A serine at the start of a helix is the signature residue of an acyl carrier protein, whose family uses it to hold the phosphopantetheine arm that ferries acyl chains. The target here is one such protein from Pseudomonadota, and the binder is a nanobody. No structure or outcome below is measured: all are computed, and each effect comes from comparing predicted interfaces.

Target: MSESDRLVPKLVSLLEDFTQDWDRDSEAPMTRDTKLLADLGFESIDIIQLLVAIEQDITHKKVPFDQLLMSKGRYVDDLSIGQIADFLAQHTA

Starting nanobody: QVQLQESGGGVVGPGGSLRLACAFSGRINDLFIFAWFRQTPGEERDFVAAIAWSSDYASYGDFVEGRFTITRDNAKNTVNLQMNFLKPEDTADYYCAAKDARYRPGEFRYWGQGTQVTVSS

Predicted structure:
């Protein structure tokens, strides 16, 4: 079981708490493929709050999230739980 | 309790620049996020930019299009907004806001009184 696979449930739990008051379909389970903007209704400001929460509750240390948010000099359009988990696995050994 | 005070607003011509500053006092923690919003009379507030207090994470509203830069100065307890290439559409009251990131997304608890930016041709 990869470190990324172990991180997915932790991210799901954090995201369920993070979005508990949002008007979304709670019967649809979050998976590696769930996208923050498209599926969960995140806005750009919500992403920065989530990243701070991840450092507080999951990694307990700073993570270079600018590398996750930027690709080829541009901000990414969206992020999936799996992309976040894979990135965290590289920086949380 | 956190108190915020904006400064640096004014009148400029199109293509001009302004630098807004938000000074804060009170107790914050490493989980605080500071943001700038703007509002035109009769409209809802628009998100401009946000920065985490303890890291270099920054986020911008789509209309910013690379023209604005948010920065923080931890030693002076300020958050600044450098606004370049200003357009008449940027005319608004600009508000500094802050929150503890552990609160729900989109809800900022602390607000300043605002500073007016007017871009006139």
């Amino acid at each position: 079981m990869s470190e990324s696979d172990r991180l997915v449930p932790k991210l799901v739990s954090l995201l369920e708490d993070f979005t508990q008051d949002w008007d979304r379909d709670s019967e649809a389970p979050m998976t590696r493929d769930t996208k923050l903007l498209a599926d969960l209704g995140f806005e750009s400001i919500d992403i920065i709050q989530l990243l701070v929460a991840i450092e507080q509750d999951i990694t307990h240390k700073k993570v270079p999230f600018d590398q996750l948010l930027m690709s080829k000099g541009r901000y990414v359009d969206d992020l999936s739980i799996g992309q976040i988990a894979d990135f965290l696995a590289q920086h949380t050994a | 309790q956190v108190q915020l005070q904006e400064s640096g607003g004014g009148v400029v011509g199109p293509g001009g620049s302004l630098r807004l500053a938000c000074a804060f006092s009170g107790r914050i923690n490493d989980l605080f996020i500071f943001a700038w919003f703007r509002q035109t009379p009769g409209e809802e507030r628009d998100f401009v930019a946000a920065i985490a207090w303890s890291s270099d994470y920054a986020s911008y509203g789509d209309f910013v299009e690379g023209r604005f830069t948010i920065t923080r100065d931890n030693a002076k307890n300020t958050v600044n907004l450098q606004m370049n290439f200003l357009k008449p559409e940027d005319t608004a009251d600009y508000y500094c806001a802050a929150k503890d990131a552990r609160y729900r997304p989109g809800e900022f608890r602390y607000w300043g009184q605002g500073t007016q930016v007017t871009v006139s041709s």

Numbering runs sequentially along each chain, without an antibody scheme. On the target, the serine is S44, and its helix continues through I45, I48, Q49, V52, E55 and Q56, with F18 and F65 on either flank. The nanobody starts with its CDR loops and part of its framework against this surface. Every edit is to the nanobody, and each mutant is built on and compared with the baseline, the best design so far.

The first mutant changes A to N at position 101 in CDR3, and is predicted to boost binding. Alanine only rests against the target's V52. Asparagine keeps that contact, lies against the target's Q49 and hydrogen bonds to its backbone, so a short amide appears to suit this spot. The edit enters the baseline.

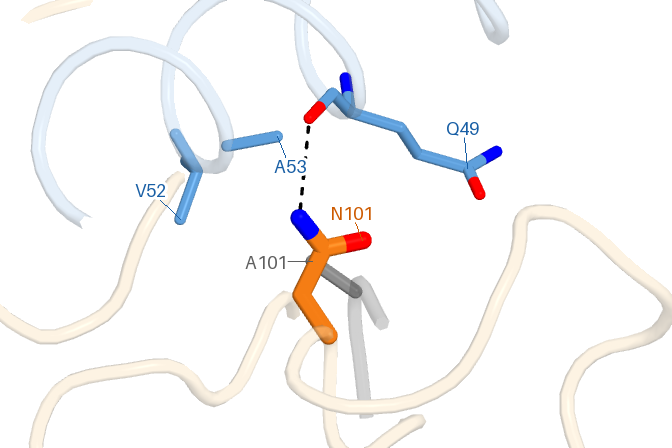
A to N at position 101 beside target Q49, V52 and A53, with the old side chain gray, the new one orange and target residues blue. These views use one predicted model apiece and draw its polar contacts as dashes; the text goes by what most predictions agree on, which may be fewer bonds.

With L to K at position 31, Y to W at position 57 and S to W at position 59, the modelled interface deteriorates. K31 in CDR1 hardly reaches the target's Q56. In CDR2, W57 loses tyrosine's contact with target V52 and its hydrogen bond to E55, while W59 spreads to target L69 and Y75. The pose shifts, perhaps to accommodate the bulky rings, but no single edit can be blamed.

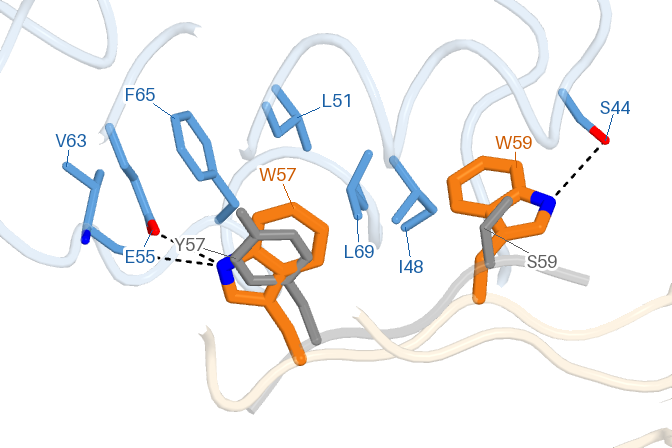
Y to W at position 57 and S to W at position 59, near target S44, I48, E55 and F65.

Pairing N to M at position 101 with R to I at position 104, both in CDR3, is expected to hurt. Methionine still covers target Q49 and V52 but lacks the backbone hydrogen bond. Isoleucine gives up arginine's salt bridge with target D17 to sit against F18 and A53. Greasy contact apparently fails to repay the lost polar bonds.

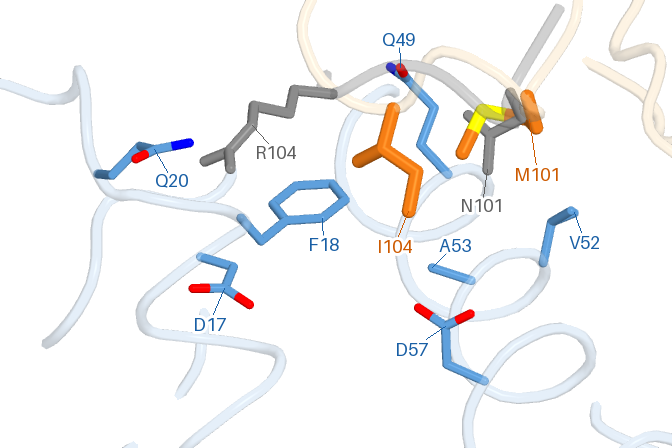
N to M at position 101 and R to I at position 104, near target D17, F18, Q49 and V52.

A mutant with S to F at position 55 and P to D at position 105 is less likely to bind, by the model. F55 in CDR2 settles on target L51, V52, E55 and F65, seemingly displacing the nanobody's Y57, which loses L51, V52 and its bond to E55. In CDR3, D105 abandons proline's contact with target F18. Either edit could be responsible.

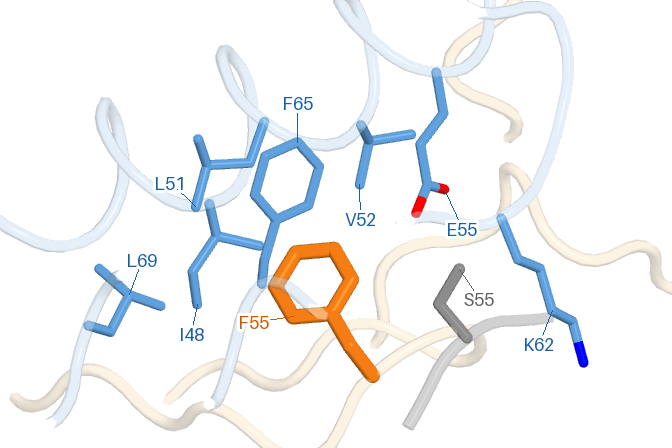
S to F at position 55, near target L51, V52, E55 and F65.

Changing A to I at position 52 in CDR2 is predicted to destabilize the complex severely. Alanine just grazes target I48 and V52, and with isoleucine the model cannot place the nanobody reliably. The space may be too tight for a larger side chain.

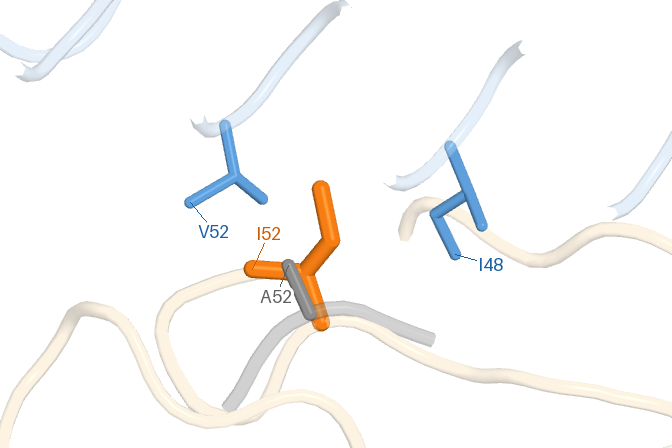
A to I at position 52, beside target I48 and V52.

Y to S at position 57, together with G to Q at position 106, is predicted to diminish binding. Tyrosine covers target I48, L51, V52 and F65 and bonds to E55, whereas serine scarcely meets this patch. Position 106 in CDR3 only brushes target Q49 in either form, so the missing ring is the likelier cause.

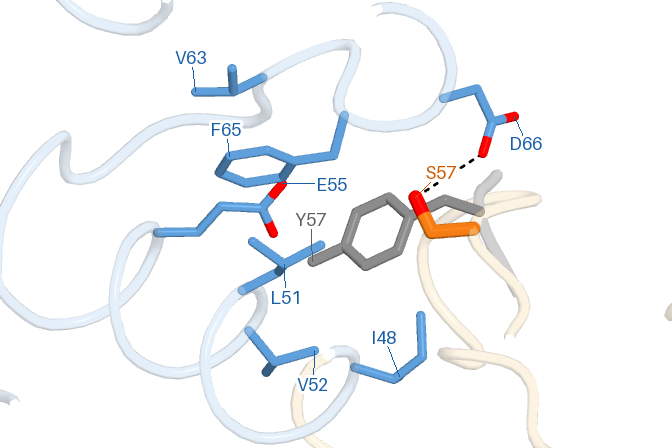
Y to S at position 57, facing target I48, L51, V52, E55 and F65.

When the edit is N to Q at position 101, the modelled interface deteriorates sharply. Asparagine's bond to the backbone of target Q49 gives way to a complex with no dependable pose. Glutamine offers the same amide one carbon farther out, which suggests that reach matters as well as chemistry.

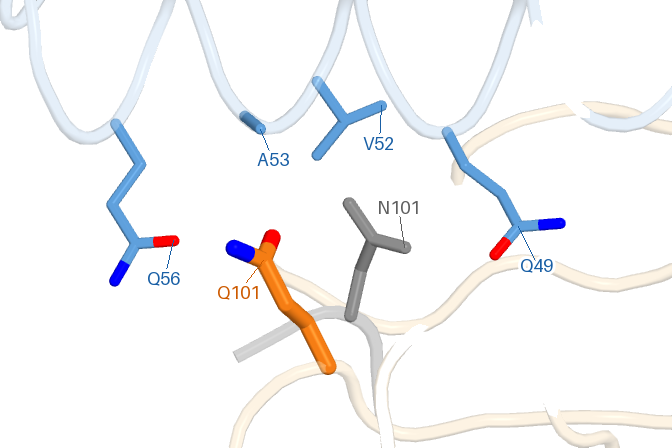
N to Q at position 101, laid onto the baseline's pose near target Q49, V52, A53 and Q56.

P to G at position 105 leaves predicted binding about the same. Proline's contact with target F18 disappears, while the nanobody's R104 gains a salt bridge with target D57. The proline contact may be worth little, or the new bridge may offset its loss. The baseline keeps proline.

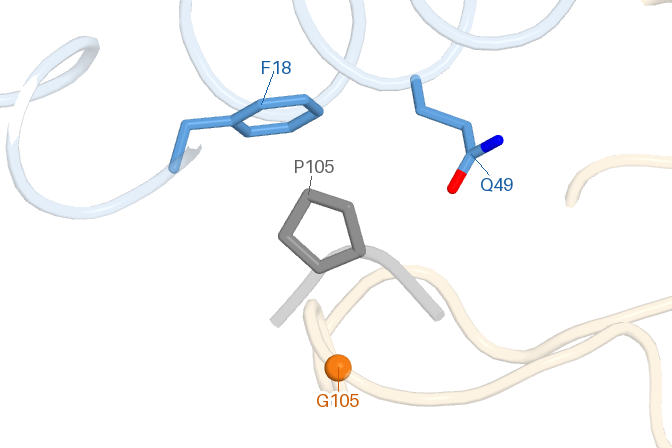
P to G at position 105, near target F18 and Q49.

Combining S to G at position 54 with R to Y at position 104 is predicted to stabilize the complex. In CDR2, position 54 loses a backbone hydrogen bond to target K62. Y104 surrenders the salt bridge with target D17, but lies against F18 and A53 and hydrogen bonds to the target's D57. A ring with a polar tip plausibly suits this oily patch edged with acids, though the edits are not separated. Both are carried forward.

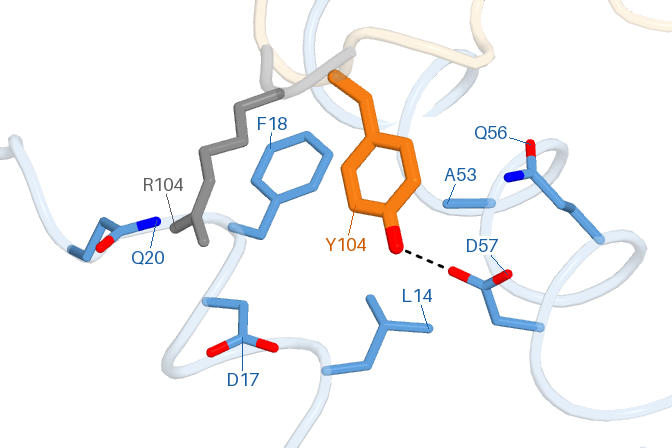
R to Y at position 104, among target D17, F18, A53 and D57.

The mutant with I to F at position 51, A to W at position 52 and N to H at position 101 is far less likely to bind, by the model. Position 51 stays marginal. W52 occupies the target patch around L51, V52 and F65, and the nanobody's Y57 loses V52 and its bond to E55. H101 forfeits the backbone bond to target Q49. Crowding and that lost bond may both contribute.

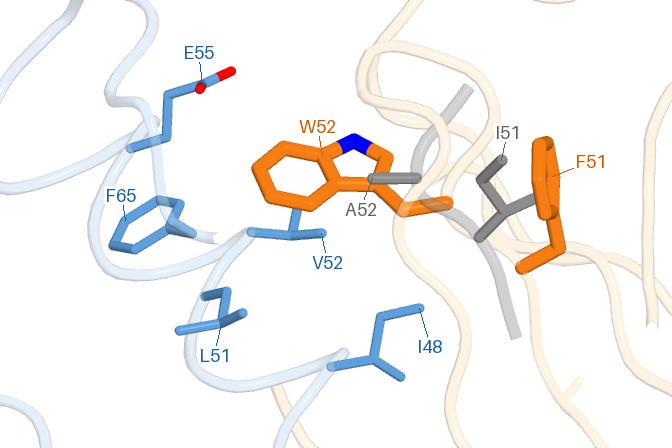
A to W at position 52 and I to F at position 51, near target I48, L51, V52 and F65.

S to T at position 59 is expected to help. Threonine preserves serine's hydrogen bond to the backbone of target S44 and its contact with I48, and adds contact with S44, I47 and L69. The extra methyl group probably fills a small hydrophobic gap without disturbing the bond. T59 joins the baseline.

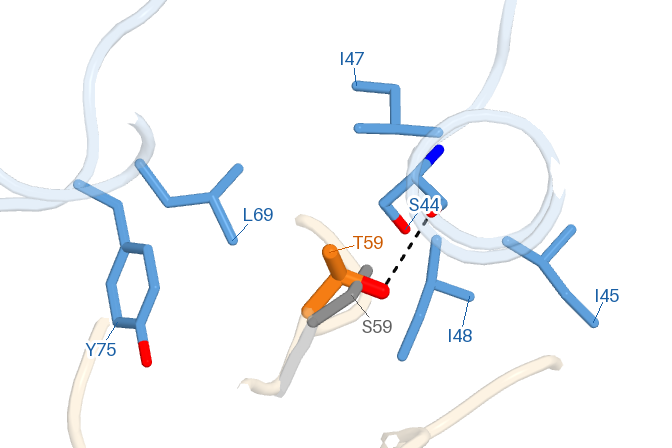
S to T at position 59, among target S44, I47, I48 and L69.

W to R at position 53 in CDR2 is predicted to diminish binding drastically. Tryptophan makes no lasting contact with the target, yet the mutant has no trustworthy pose. Interface contacts do not explain this, though the ring may support the loop's shape.

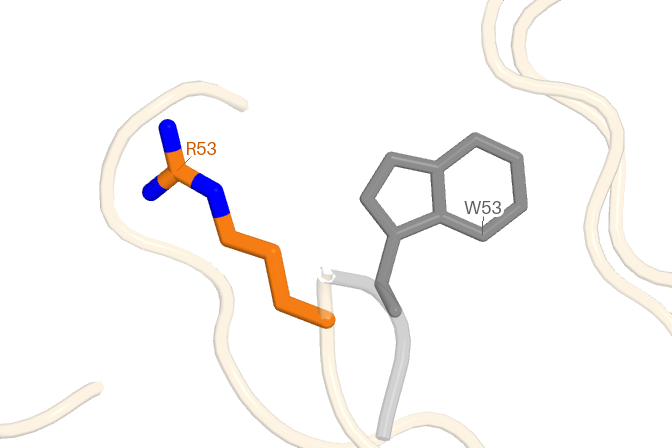
W to R at position 53, with no target residue close enough to be drawn.

With P to L at position 105, the model finds binding less likely. Leucine touches target F18 as proline does, but the nanobody's Y104 loses its hold on target D57, and G106 loses a backbone bond to target Q49. The cost may lie in rearranging the neighbouring residues.

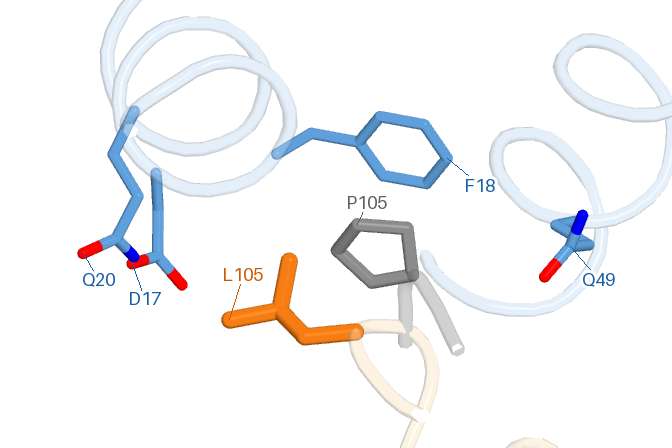
P to L at position 105, near target D17, F18, Q20 and Q49.

The modelled interface improves with L to S at position 31, Y to D at position 103 and P to R at position 105. S31 trades hydrophobic contact with target V52 and Q56 for a hydrogen bond to Q56. Position 103 stays off the target. R105 lies along target D17, F18 and Q20, binding D17 through both a salt bridge and its backbone, and the nanobody's Y104 switches its bond from target D57 to D17. Charge pairing is a plausible benefit, but credit cannot be assigned. All three edits are kept.

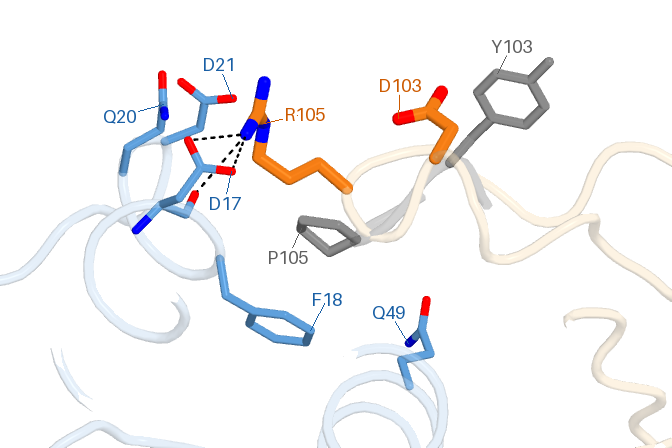
P to R at position 105 and Y to D at position 103, near target D17, F18, Q20 and D21.

G to W at position 54 with K to H at position 99 makes no appreciable difference to predicted binding. W54 leans on target K61 and K62 in place of a backbone bond to K62. H99 in CDR3 loses lysine's hydrogen bond to target Q49, while the nanobody's N101 gains one. Gains and losses may cancel, and the baseline stands.

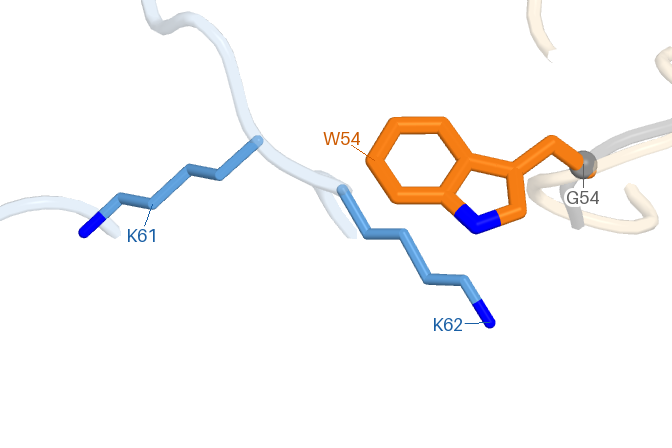
G to W at position 54, beside target K61 and K62.

F to R at position 108 in CDR3 is predicted to destabilize the complex. Phenylalanine rests on target I45, whereas arginine finds no steady partner, and the nanobody's K99 loses its bond to target Q49. A charged group is probably a poor cover for an isoleucine.

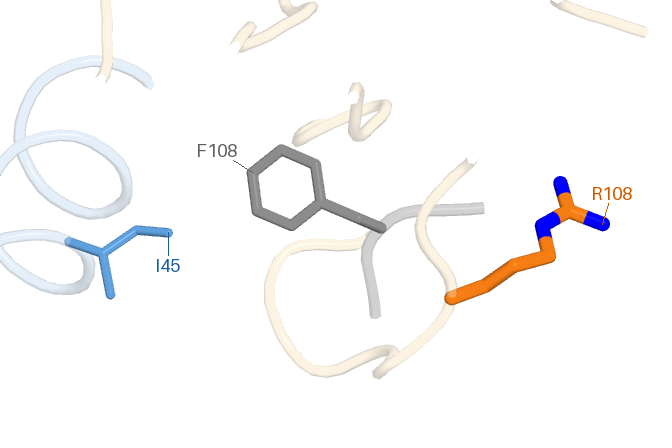
F to R at position 108, beside target I45.

Reverting N to A at position 101 is expected to hurt badly. Alanine retains only target V52, losing the contact and backbone bond with Q49. The nanobody's framework also slips, with F37 leaving target I45 and F47 leaving S44, so asparagine may help seat the whole binder.

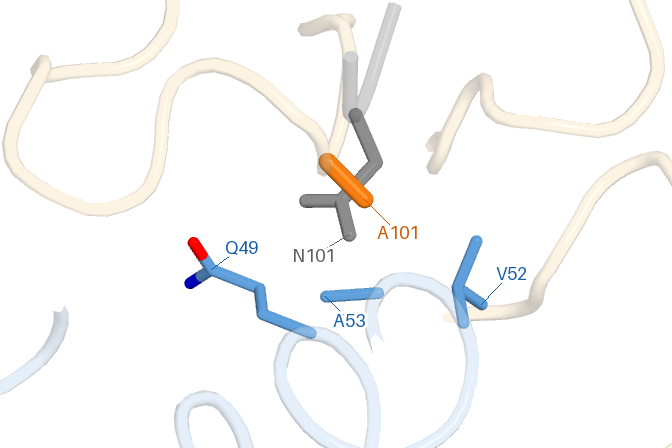
N to A at position 101, near target Q49, V52 and A53.

After Y to F at position 57, the complex is predicted to be about as stable as before. The hydrogen bonds to target E55 and the V52 backbone vanish, but the ring still covers I48, L51, V52 and F65. The ring therefore seems to matter more than the hydroxyl. Tyrosine stays in the baseline.

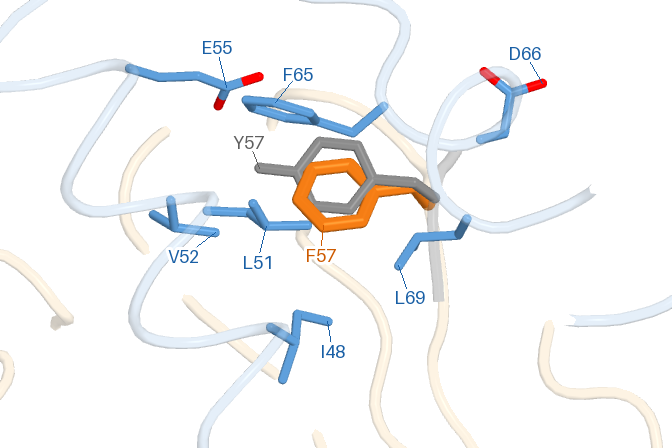
Y to F at position 57, against target I48, L51, V52, E55 and F65.

A mutant carrying D to S at position 30, S to H at position 55 and R to Y at position 105 is predicted to diminish binding greatly. Position 30 in CDR1 loses a faint touch on target K62, and H55 gains a hydrogen bond to target E55. Y105 bonds to target D17 and Q20 but lacks the salt bridge and the F18 contact. The lost charge pair is a suspect, although the edits are not tested apart.

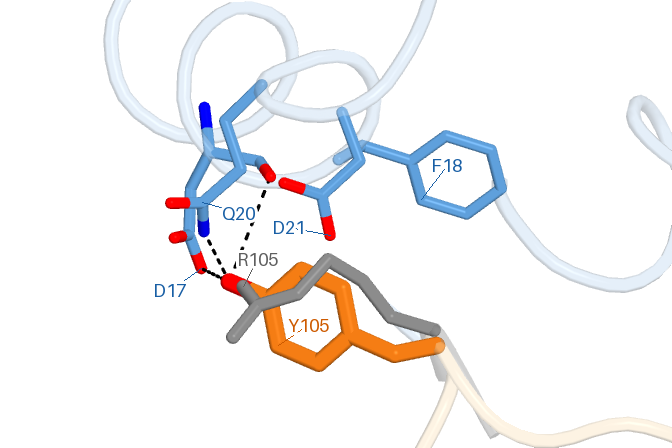
R to Y at position 105, near target D17, F18, Q20 and D21.

The best design overall carries S31, G54, T59, N101, D103, Y104 and R105. By the model, it is far more likely to bind than the starting nanobody, and its interface is predicted with confidence.

Final nanobody: QVQLQESGGGVVGPGGSLRLACAFSGRINDSFIFAWFRQTPGEERDFVAAIAWGSDYATYGDFVEGRFTITRDNAKNTVNLQMNFLKPEDTADYYCAAKDNRDYRGEFRYWGQGTQVTVSS

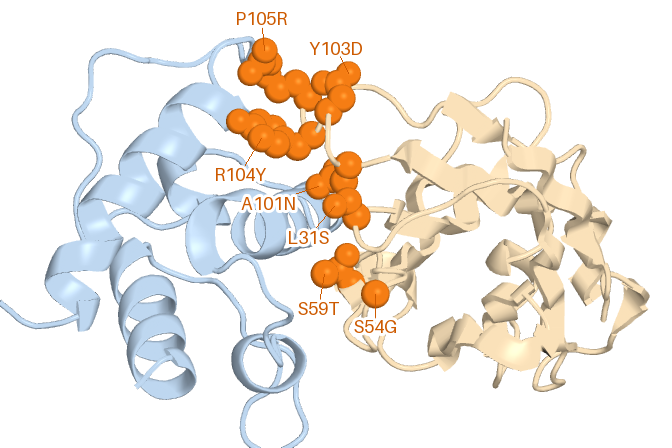
The whole final complex, with the target pale blue, the nanobody pale orange and side chains that differ from the start as orange spheres.

The predictions favor a binder that covers the target's hydrophobic helix face and ties into its backbone with short polar side chains. The clearest preferences are asparagine at position 101, bonded to target Q49, and threonine at position 59, bonded to target S44. Position 57 wants a tyrosine or phenylalanine ring over target I48, L51, V52 and F65, and F108 works alongside framework F37 and F47 to cover target I45. Y104 and R105 suit the target's D17 and F18, and S31 pairs with its Q56, though these gains come only from combined edits.

The same predictions argue against enlarging A52, replacing N101 with glutamine or alanine, putting leucine at position 105, or putting arginine in place of W53 or F108. Bulky CDR2 side chains that compete with Y57 for its patch also look unfavorable, even when they bring new contacts of their own.